# Substitutions in a nanobody against a NIPSNAP family protein

The target was a NIPSNAP family protein from Chryseobacterium: MYEISKENKQIFLDRFRDHALRIMKKYSFTIVSIWESEFNEKTEFVYLLEWKDENVMKTAWQGFMTDKEWKDIKMQTAKQYGNFVNEIEDRILKLTDFSPEKRLLK

The starting nanobody, numbered sequentially along its chain, was: DVQLQASGGGSVQAGGSLRLSCVASQNILLFPGVGWYRQVPGSQRERVALIIDDQKIVAGSVEGRFTISRDNAKNSIYLQMNNLKPEDSAVYYCRALMYRRYWGQGTQVTVSS

This is the structural model for those sequences.
Amino acid sequence: MYEISKENKQIFLDRFRDHALRIMKKYSFTIVSIWESEFNEKTEFVYLLEWKDENVMKTAWQGFMTDKEWKDIKMQTAKQYGNFVNEIEDRILKLTDFSPEKRLLK
Amino acid sequence: DVQLQASGGGSVQAGGSLRLSCVASQNILLFPGVGWYRQVPGSQRERVALIIDDQKIVAGSVEGRFTISRDNAKNSIYLQMNNLKPEDSAVYYCRALMYRRYWGQGTQVTVSS
Repeated sequence: MYEISKENKQIFLDRFRDHALRIMKKYSFTIVSIWESEFNEKTEFVYLLEWKDENVMKTAWQGFMTDKEWKDIKMQTAKQYGNFVNEIEDRILKLTDFSPEKRLLK
Repeated sequence: DVQLQASGGGSVQAGGSLRLSCVASQNILLFPGVGWYRQVPGSQRERVALIIDDQKIVAGSVEGRFTISRDNAKNSIYLQMNNLKPEDSAVYYCRALMYRRYWGQGTQVTVSS
């Protein structure tokens, strides 16, 4: 979950759609779904990832965060529009055995 | 696992200064953000100062008094606290933004009037 600036919401969404998704695939990210919301006057961007295990997740995130193209894109958009992200929260979820879906992706 | 060790707390008179340090067990450039939070007993943790994608975000209550910085070569983040007030008394925690909500042990800051 990212708390993003209301003023630059669309620029953040466009950057994620046009660049982050493609680069995440390079590092074998599995994206289940992507949402936006307004909650307590905060603009939020939420996406759900599925991972085989924690080591796969760490390796993928390390690759993505150090990816030169992605770093250059973030730097360029920050120079032009400023910062979009005010807070980042994450949690690891364990699927229950009574979930209607036993896998999140087919 | 990422381990974050906060230090540099202590007792100081109002108007004084302290510098908090936090050393990470892994390269802090691998996280989208790092920062400082504080908690007074019986209250929720509050954001004090963050660095997200090289941009600094400082809470309004400490703006102009507290400065966050990062030394990538030492895997460390710092909080320079100037013109301290009794209401700044709290346990201060550092956190890497991503992977976990582990708060670890913080460092106590006590400001006397």

Every structure and outcome described here was computed by a predictive model, and none was measured.

1. As a variant of the starting design, Leu97Met + Tyr99Arg was predicted to be a weaker binder. In the nanobody's CDR3, Leu97 had rested on target Ile88, while Tyr99 had lain against target helix residues Met57, Lys58 and Trp61 and hydrogen-bonded through its backbone to target Asp90. The variant could not be placed reliably on the target. Trading an aromatic ring for a positive charge near Lys58 may have been unfavorable, but the two effects were not separated.

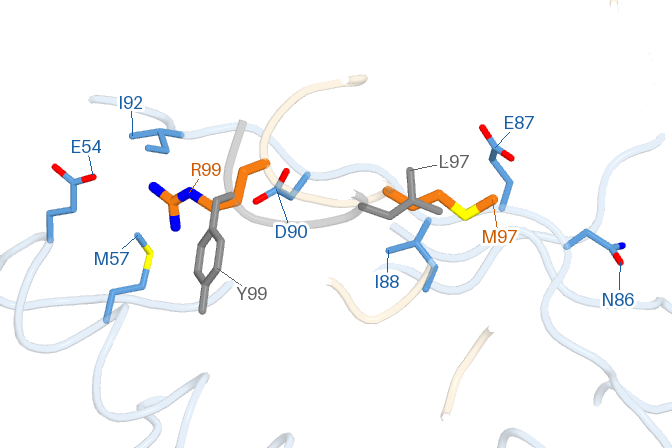
Leu97Met + Tyr99Arg is shown near target Met57, Ile88 and Asp90, with old side chains in gray, new ones in orange and target residues in blue. Only one of the repeated predictions is pictured each time, with dashes for its possible hydrogen bonds; some don't hold up in repeat predictions, and the text doesn't count them.

2. For the Arg101Asn variant, predicted binding persisted essentially unchanged. Arg101 in CDR3 had sat near the like charge of target Arg91. Asparagine removed that pairing and hydrogen-bonded to target Glu89, while binder Arg95 gained a salt bridge to target Glu87 and a hydrogen bond to the backbone of target Ile88. These attractive-looking contacts brought no clear benefit, and the substitution was not kept.

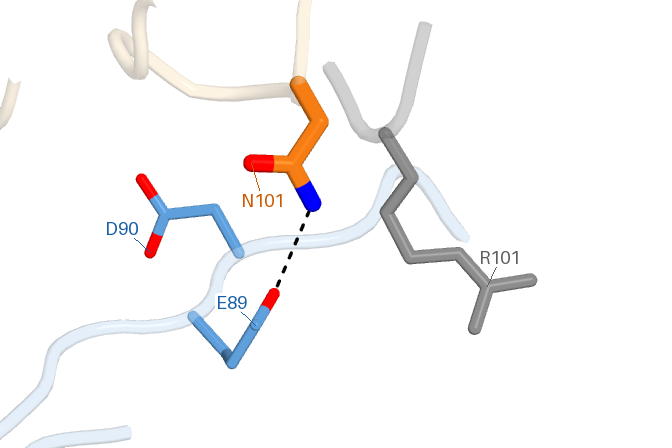
Arg101Asn is shown with target Glu89 and Asp90.

3. Met98Lys + Arg100Lys seemed to hurt binding in the model. Within CDR3, Met98 had leaned on target Trp61, and Arg100 had only grazed target Asp90. No dependable binding geometry emerged for the variant. A charged lysine may be a poor replacement for methionine beside an indole ring, although the change at position 100 could also have contributed.

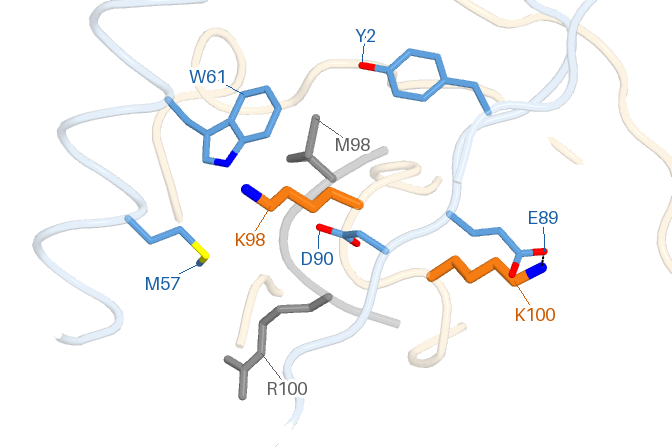
Met98Lys + Arg100Lys is shown with target Met57, Trp61 and Asp90.

4. Following Met98Tyr, the complex was predicted to be less stable. The flexible methionine against target Trp61 gave way to a larger, rigid ring, and the nanobody's placement became uncertain. There were therefore no trustworthy new contacts to explain the loss.

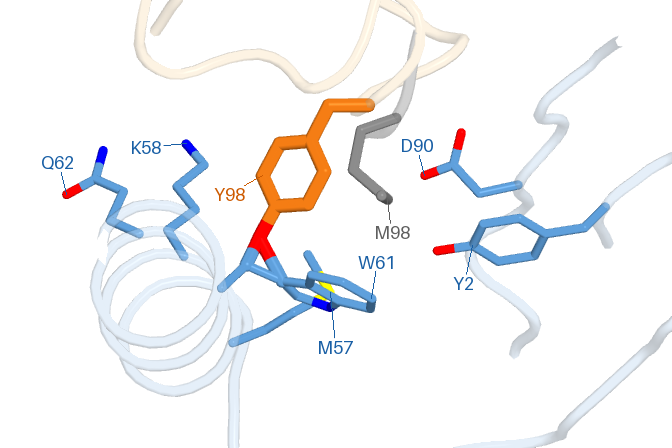
Met98Tyr is shown with target Lys58, Trp61 and Gln62.

5. Following Leu30Gln, the modelled complex showed about the same binding. Leu30 in CDR1 had touched Gln62 on a target helix, and glutamine did likewise, although binder Tyr99 lost contact with target Trp61. Position 30 apparently did not need a hydrophobic side chain, which was consistent with its polar partner.

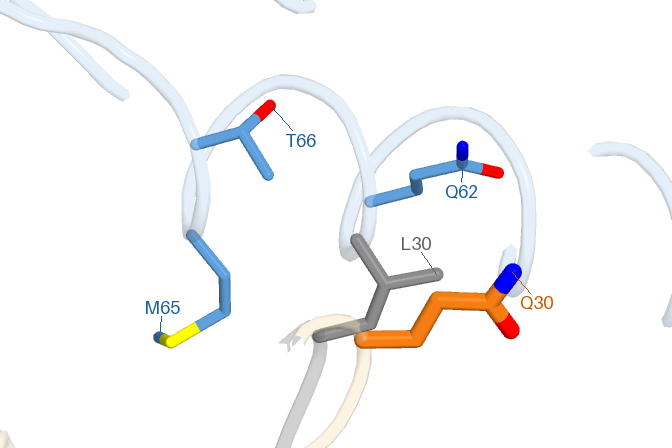
Leu30Gln is shown with target Gln62, Met65 and Thr66.

6. Leu30Tyr + Met98Tyr was predicted to bind about as effectively as the starting design, still the best design so far. Tyr30 reached target Thr66 as well as Gln62, whereas Tyr98 gave up target Trp61 and merely brushed Asp90. Binder Tyr99 gained a hydrogen bond to target Glu54, and binder Arg101 a salt bridge to target Glu89. Since Met98Tyr alone had been harmful, Tyr30 appeared to compensate, perhaps through its broader contact with the helix.

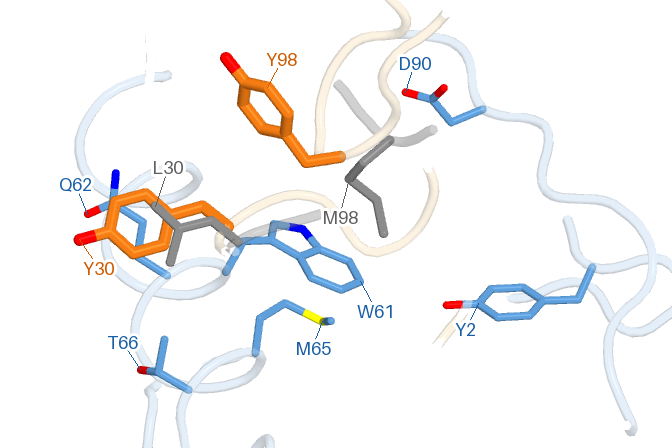
Leu30Tyr + Met98Tyr is shown with target Trp61, Gln62, Thr66 and Asp90.

7. For the Arg95His + Tyr99Arg variant, predicted binding deteriorated. Arg95 in CDR3 had formed a salt bridge with target Glu89, which a shorter, mostly neutral histidine would struggle to reproduce. The Tyr99 ring was also removed from the target helix again. The model found no convincing arrangement of the chains, and neither substitution could be blamed alone.

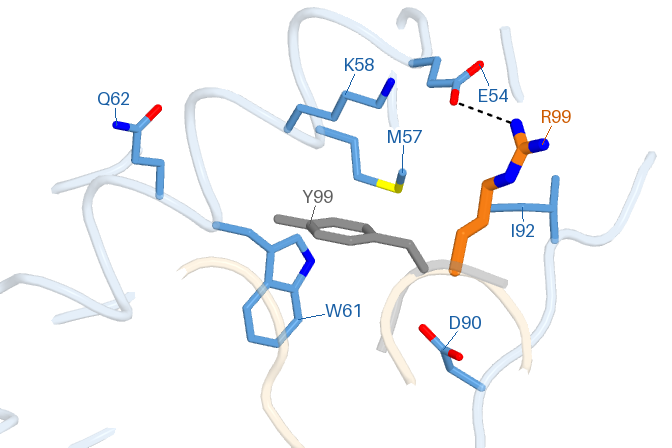
Tyr99Arg is shown with target Met57, Lys58 and Trp61.

8. Gln55Asn seemed neutral for computed binding. Gln55 in CDR2 had lain against target loop residue Asn83 and hydrogen-bonded to its backbone. The shorter asparagine kept the contact but lost the bond, suggesting that this bond contributed little.

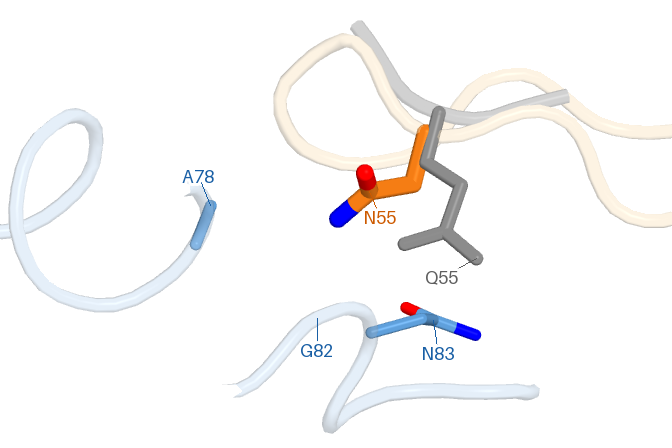
Gln55Asn is shown with target Ala78, Gly82 and Asn83.

9. Following Gln55His, the complex was predicted to be about equally stable. Histidine also gave up the backbone hydrogen bond, while its ring touched target Ala78 and Asn83. Elsewhere, binder Arg101 exchanged its proximity to target Arg91 for a salt bridge with Glu89. Position 55 thus appeared to accept differently shaped polar side chains.

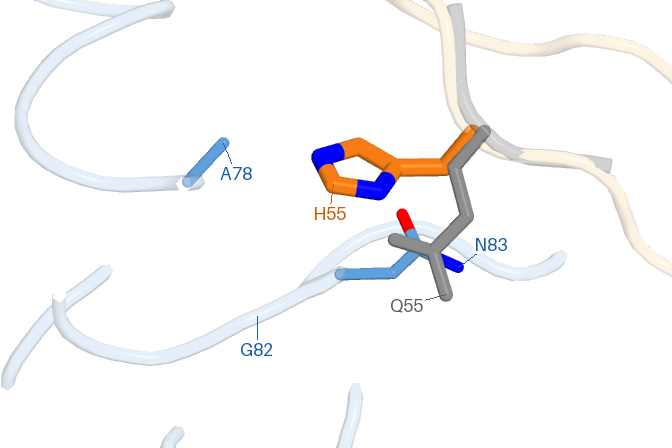
Gln55His is shown with target Ala78, Gly82 and Asn83.

10. Following Met98His, the complex showed essentially unchanged predicted binding. Methionine had sat against target Trp61, but histidine only skimmed Trp61 and Asp90. Binder Arg95 and Arg101 gained salt bridges to target Glu87 and Glu89, respectively. These may have offset the looser fit, or close contact between position 98 and Trp61 may have been dispensable.

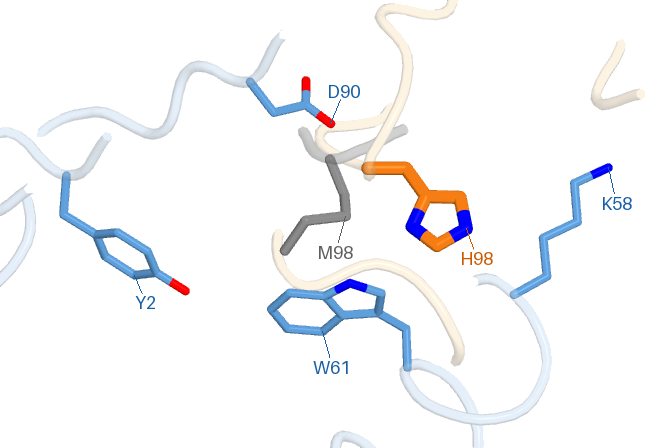
Met98His is shown with target Lys58, Trp61 and Asp90.

11. As a variant of the starting design, Ile52Arg was a weaker predicted binder. Ile52 in CDR2 had nestled against target Val85, Glu87 and Ile88, where a loop runs into a strand. With arginine there, no reliable complex was obtained. Despite the nearby glutamate, this partly hydrophobic patch probably suited a compact nonpolar side chain better than a long, charged one.

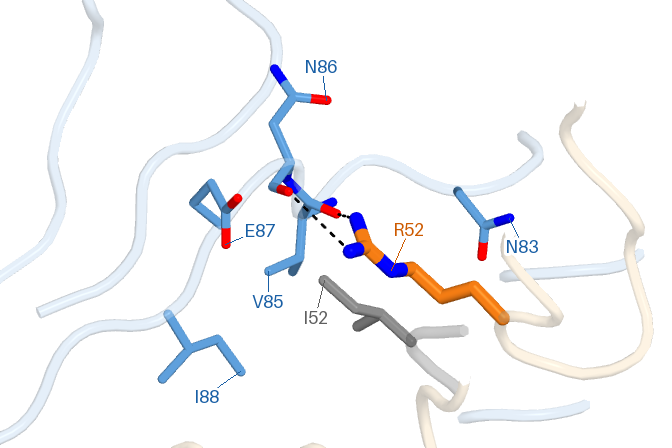
Ile52Arg is shown with target Val85, Glu87 and Ile88.

12. For the Arg101Thr variant, predicted binding improved. The like-charge pairing with target Arg91 disappeared, and threonine hydrogen-bonded to target Asp90 through both its backbone and its side chain. Binder Arg95 switched its salt bridge from target Glu89 to Glu87 and bonded to the Ile88 backbone, while framework Arg47 lost its bridge to Glu87. Asparagine had also removed the charge at position 101, without benefit, so the gain probably owed more to the bonds with Asp90. This became the best design so far.

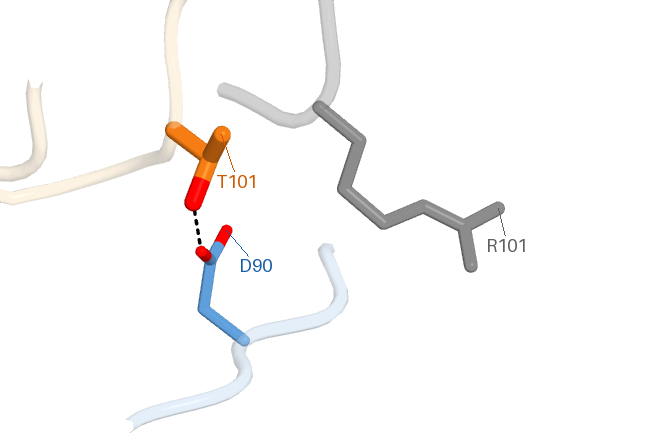
Arg101Thr is shown with target Asp90, with the old binder laid onto the new pose.

13. Pro32Gln + Asp53Glu, added to the Thr101 design, seemed to help modelled binding greatly. Pro32 in CDR1 had touched target Met65; glutamine kept that contact, reached target Trp61 and hydrogen-bonded to target Tyr2. In CDR2, Asp53 had formed a salt bridge with target Lys74, whereas the longer glutamate lay along Lys74 and paired with target Arg15. Binder Arg47 also gained salt bridges to target Glu3 and Glu87. Greater reach plausibly helped at both sites, but their shares of the gain were unknown. Both substitutions were carried forward.

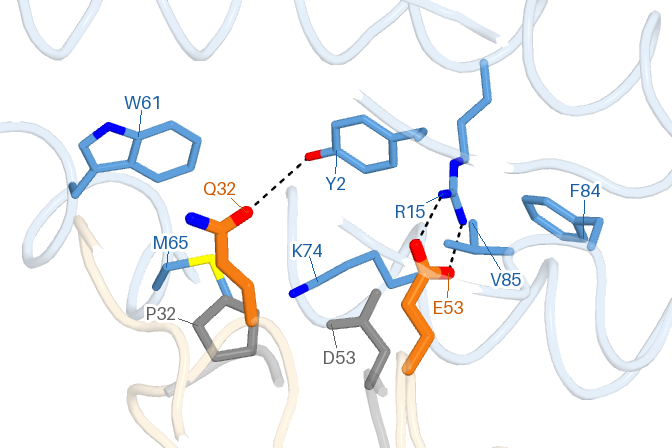
Pro32Gln + Asp53Glu is shown with target Tyr2, Arg15, Trp61, Met65 and Lys74.

14. Following Tyr99Met, the complex was predicted to be far less stable than that of the best design so far. Tyr99 had contacted target Glu54, Met57, Lys58 and Trp61, with a hydrogen bond to Glu54. Methionine stayed against the others but lost Glu54 altogether. The bond from binder Gln32 to target Tyr2 and the bridge from binder Arg47 to target Glu3 also vanished. Hydrophobic contact alone therefore seemed insufficient on this helix, and tyrosine was retained.

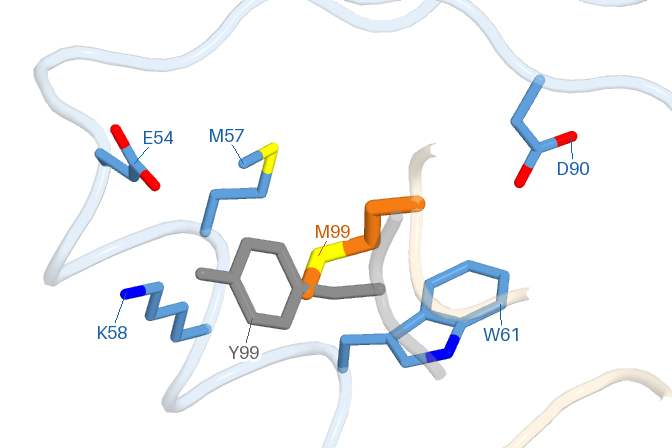
Tyr99Met is shown with target Glu54, Met57, Lys58 and Trp61.

15. Following Gln32Pro + Tyr99Gly, the modelled complex showed severely impaired binding. The restored proline still met target Trp61 and Met65 but made no hydrogen bond to target Tyr2. Glycine, lacking a side chain, left only glancing contacts where tyrosine had covered the helix. Design 14 suggested that losing Tyr99 could account for much of the decline, although this pair did not isolate it.

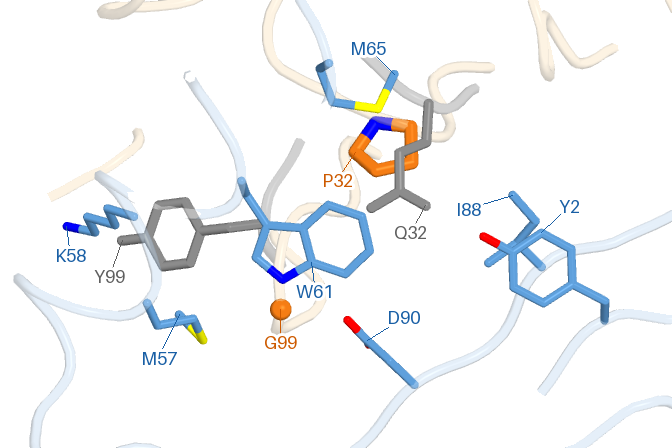
Gln32Pro + Tyr99Gly is shown with target Tyr2, Met57, Trp61 and Met65.

16. As a variant of the best design so far, Leu97Ile was predicted to be a similarly effective binder. Leucine had contacted target Ile88 and Asp90, and its β-branched isomer kept only Ile88, which binder Gln32 now touched as well. An aliphatic contact with Ile88 may have been what mattered at this position. Leucine stayed in place.

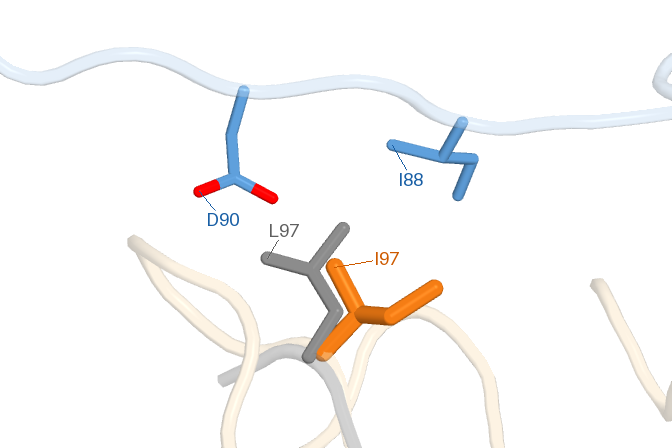
Leu97Ile is shown with target Ile88 and Asp90.

17. For the Gly33Leu variant, binding was predicted to improve. Gly33 in CDR1 had made no consistent contact, whereas leucine settled against target Ile88, a residue also met by binder Ile52 and Leu97. Binder Arg95 replaced Arg47 as the salt-bridge partner of target Glu87. Leucine probably filled unused space and buried more of the nonpolar surface on this strand. The substitution was carried forward.

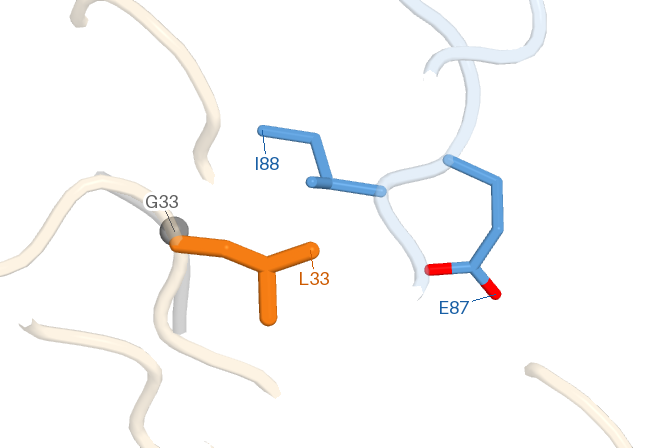
Gly33Leu is shown with target Glu87 and Ile88.

18. Arg100Phe, made in the Leu33 design, seemed to hurt predicted binding. Arg100 in CDR3 had formed a salt bridge with target Glu54 while resting on target Ile92. Phenylalanine kept Ile92 and added target Met57, but the salt bridge was lost, as was the hydrogen bond from binder Tyr99 to Glu54. The added nonpolar contact apparently could not repay the loss of the glutamate's polar partners, and arginine was retained.

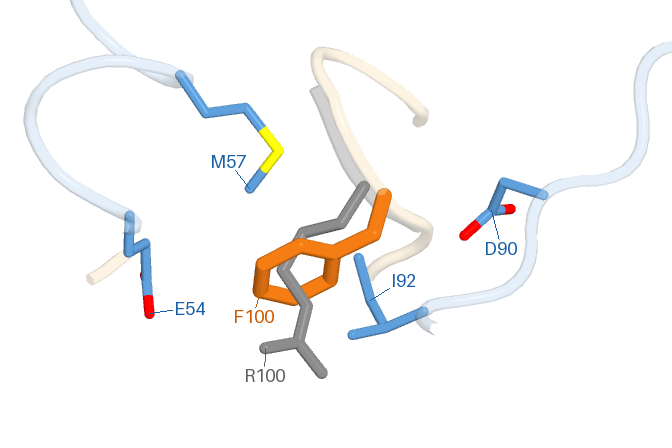
Arg100Phe is shown with target Glu54, Met57 and Ile92.

The best design overall was design 17, which carried Pro32Gln + Gly33Leu + Asp53Glu + Arg101Thr. Its interface was modelled with confidence, and it was predicted to bind far better than the starting nanobody.

Its sequence was: DVQLQASGGGSVQAGGSLRLSCVASQNILLFQLVGWYRQVPGSQRERVALIIEDQKIVAGSVEGRFTISRDNAKNSIYLQMNNLKPEDSAVYYCRALMYRTYWGQGTQVTVSS

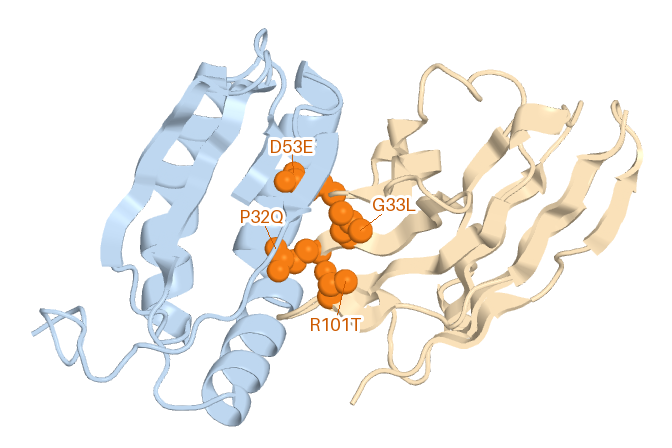
The whole final complex is shown with the target in pale blue, the binder in pale orange and the side chains that differ from the start as orange spheres.

Taken together, the predictions favored a binder that engaged both the target helix from Glu54 to Met65 and the stretch from Val85 to Asp90. On the helix, they favored tyrosine at binder position 99, with a ring to cover the surface and a hydroxyl for Glu54, alongside a positive Arg100 for the same glutamate. Around target Ile88, they favored aliphatic side chains at binder positions 33, 52 and 97. The flanking acids, Glu87 and Asp90, were met by binder Tyr37, Arg95 and a small hydrogen-bonding threonine at 101. Binder Gln32 and Glu53, reaching target Tyr2 and Arg15, were favored as a pair.

Binder positions 30 and 55 tolerated the replacements tried, while position 98 depended on the residue and its context. The predictions argued against a long, charged side chain at 52, phenylalanine in place of the charge at 100, and tyrosine at 98 on its own. Most consistently, they argued against replacing Tyr99, since every design that lacked it was expected to bind more weakly.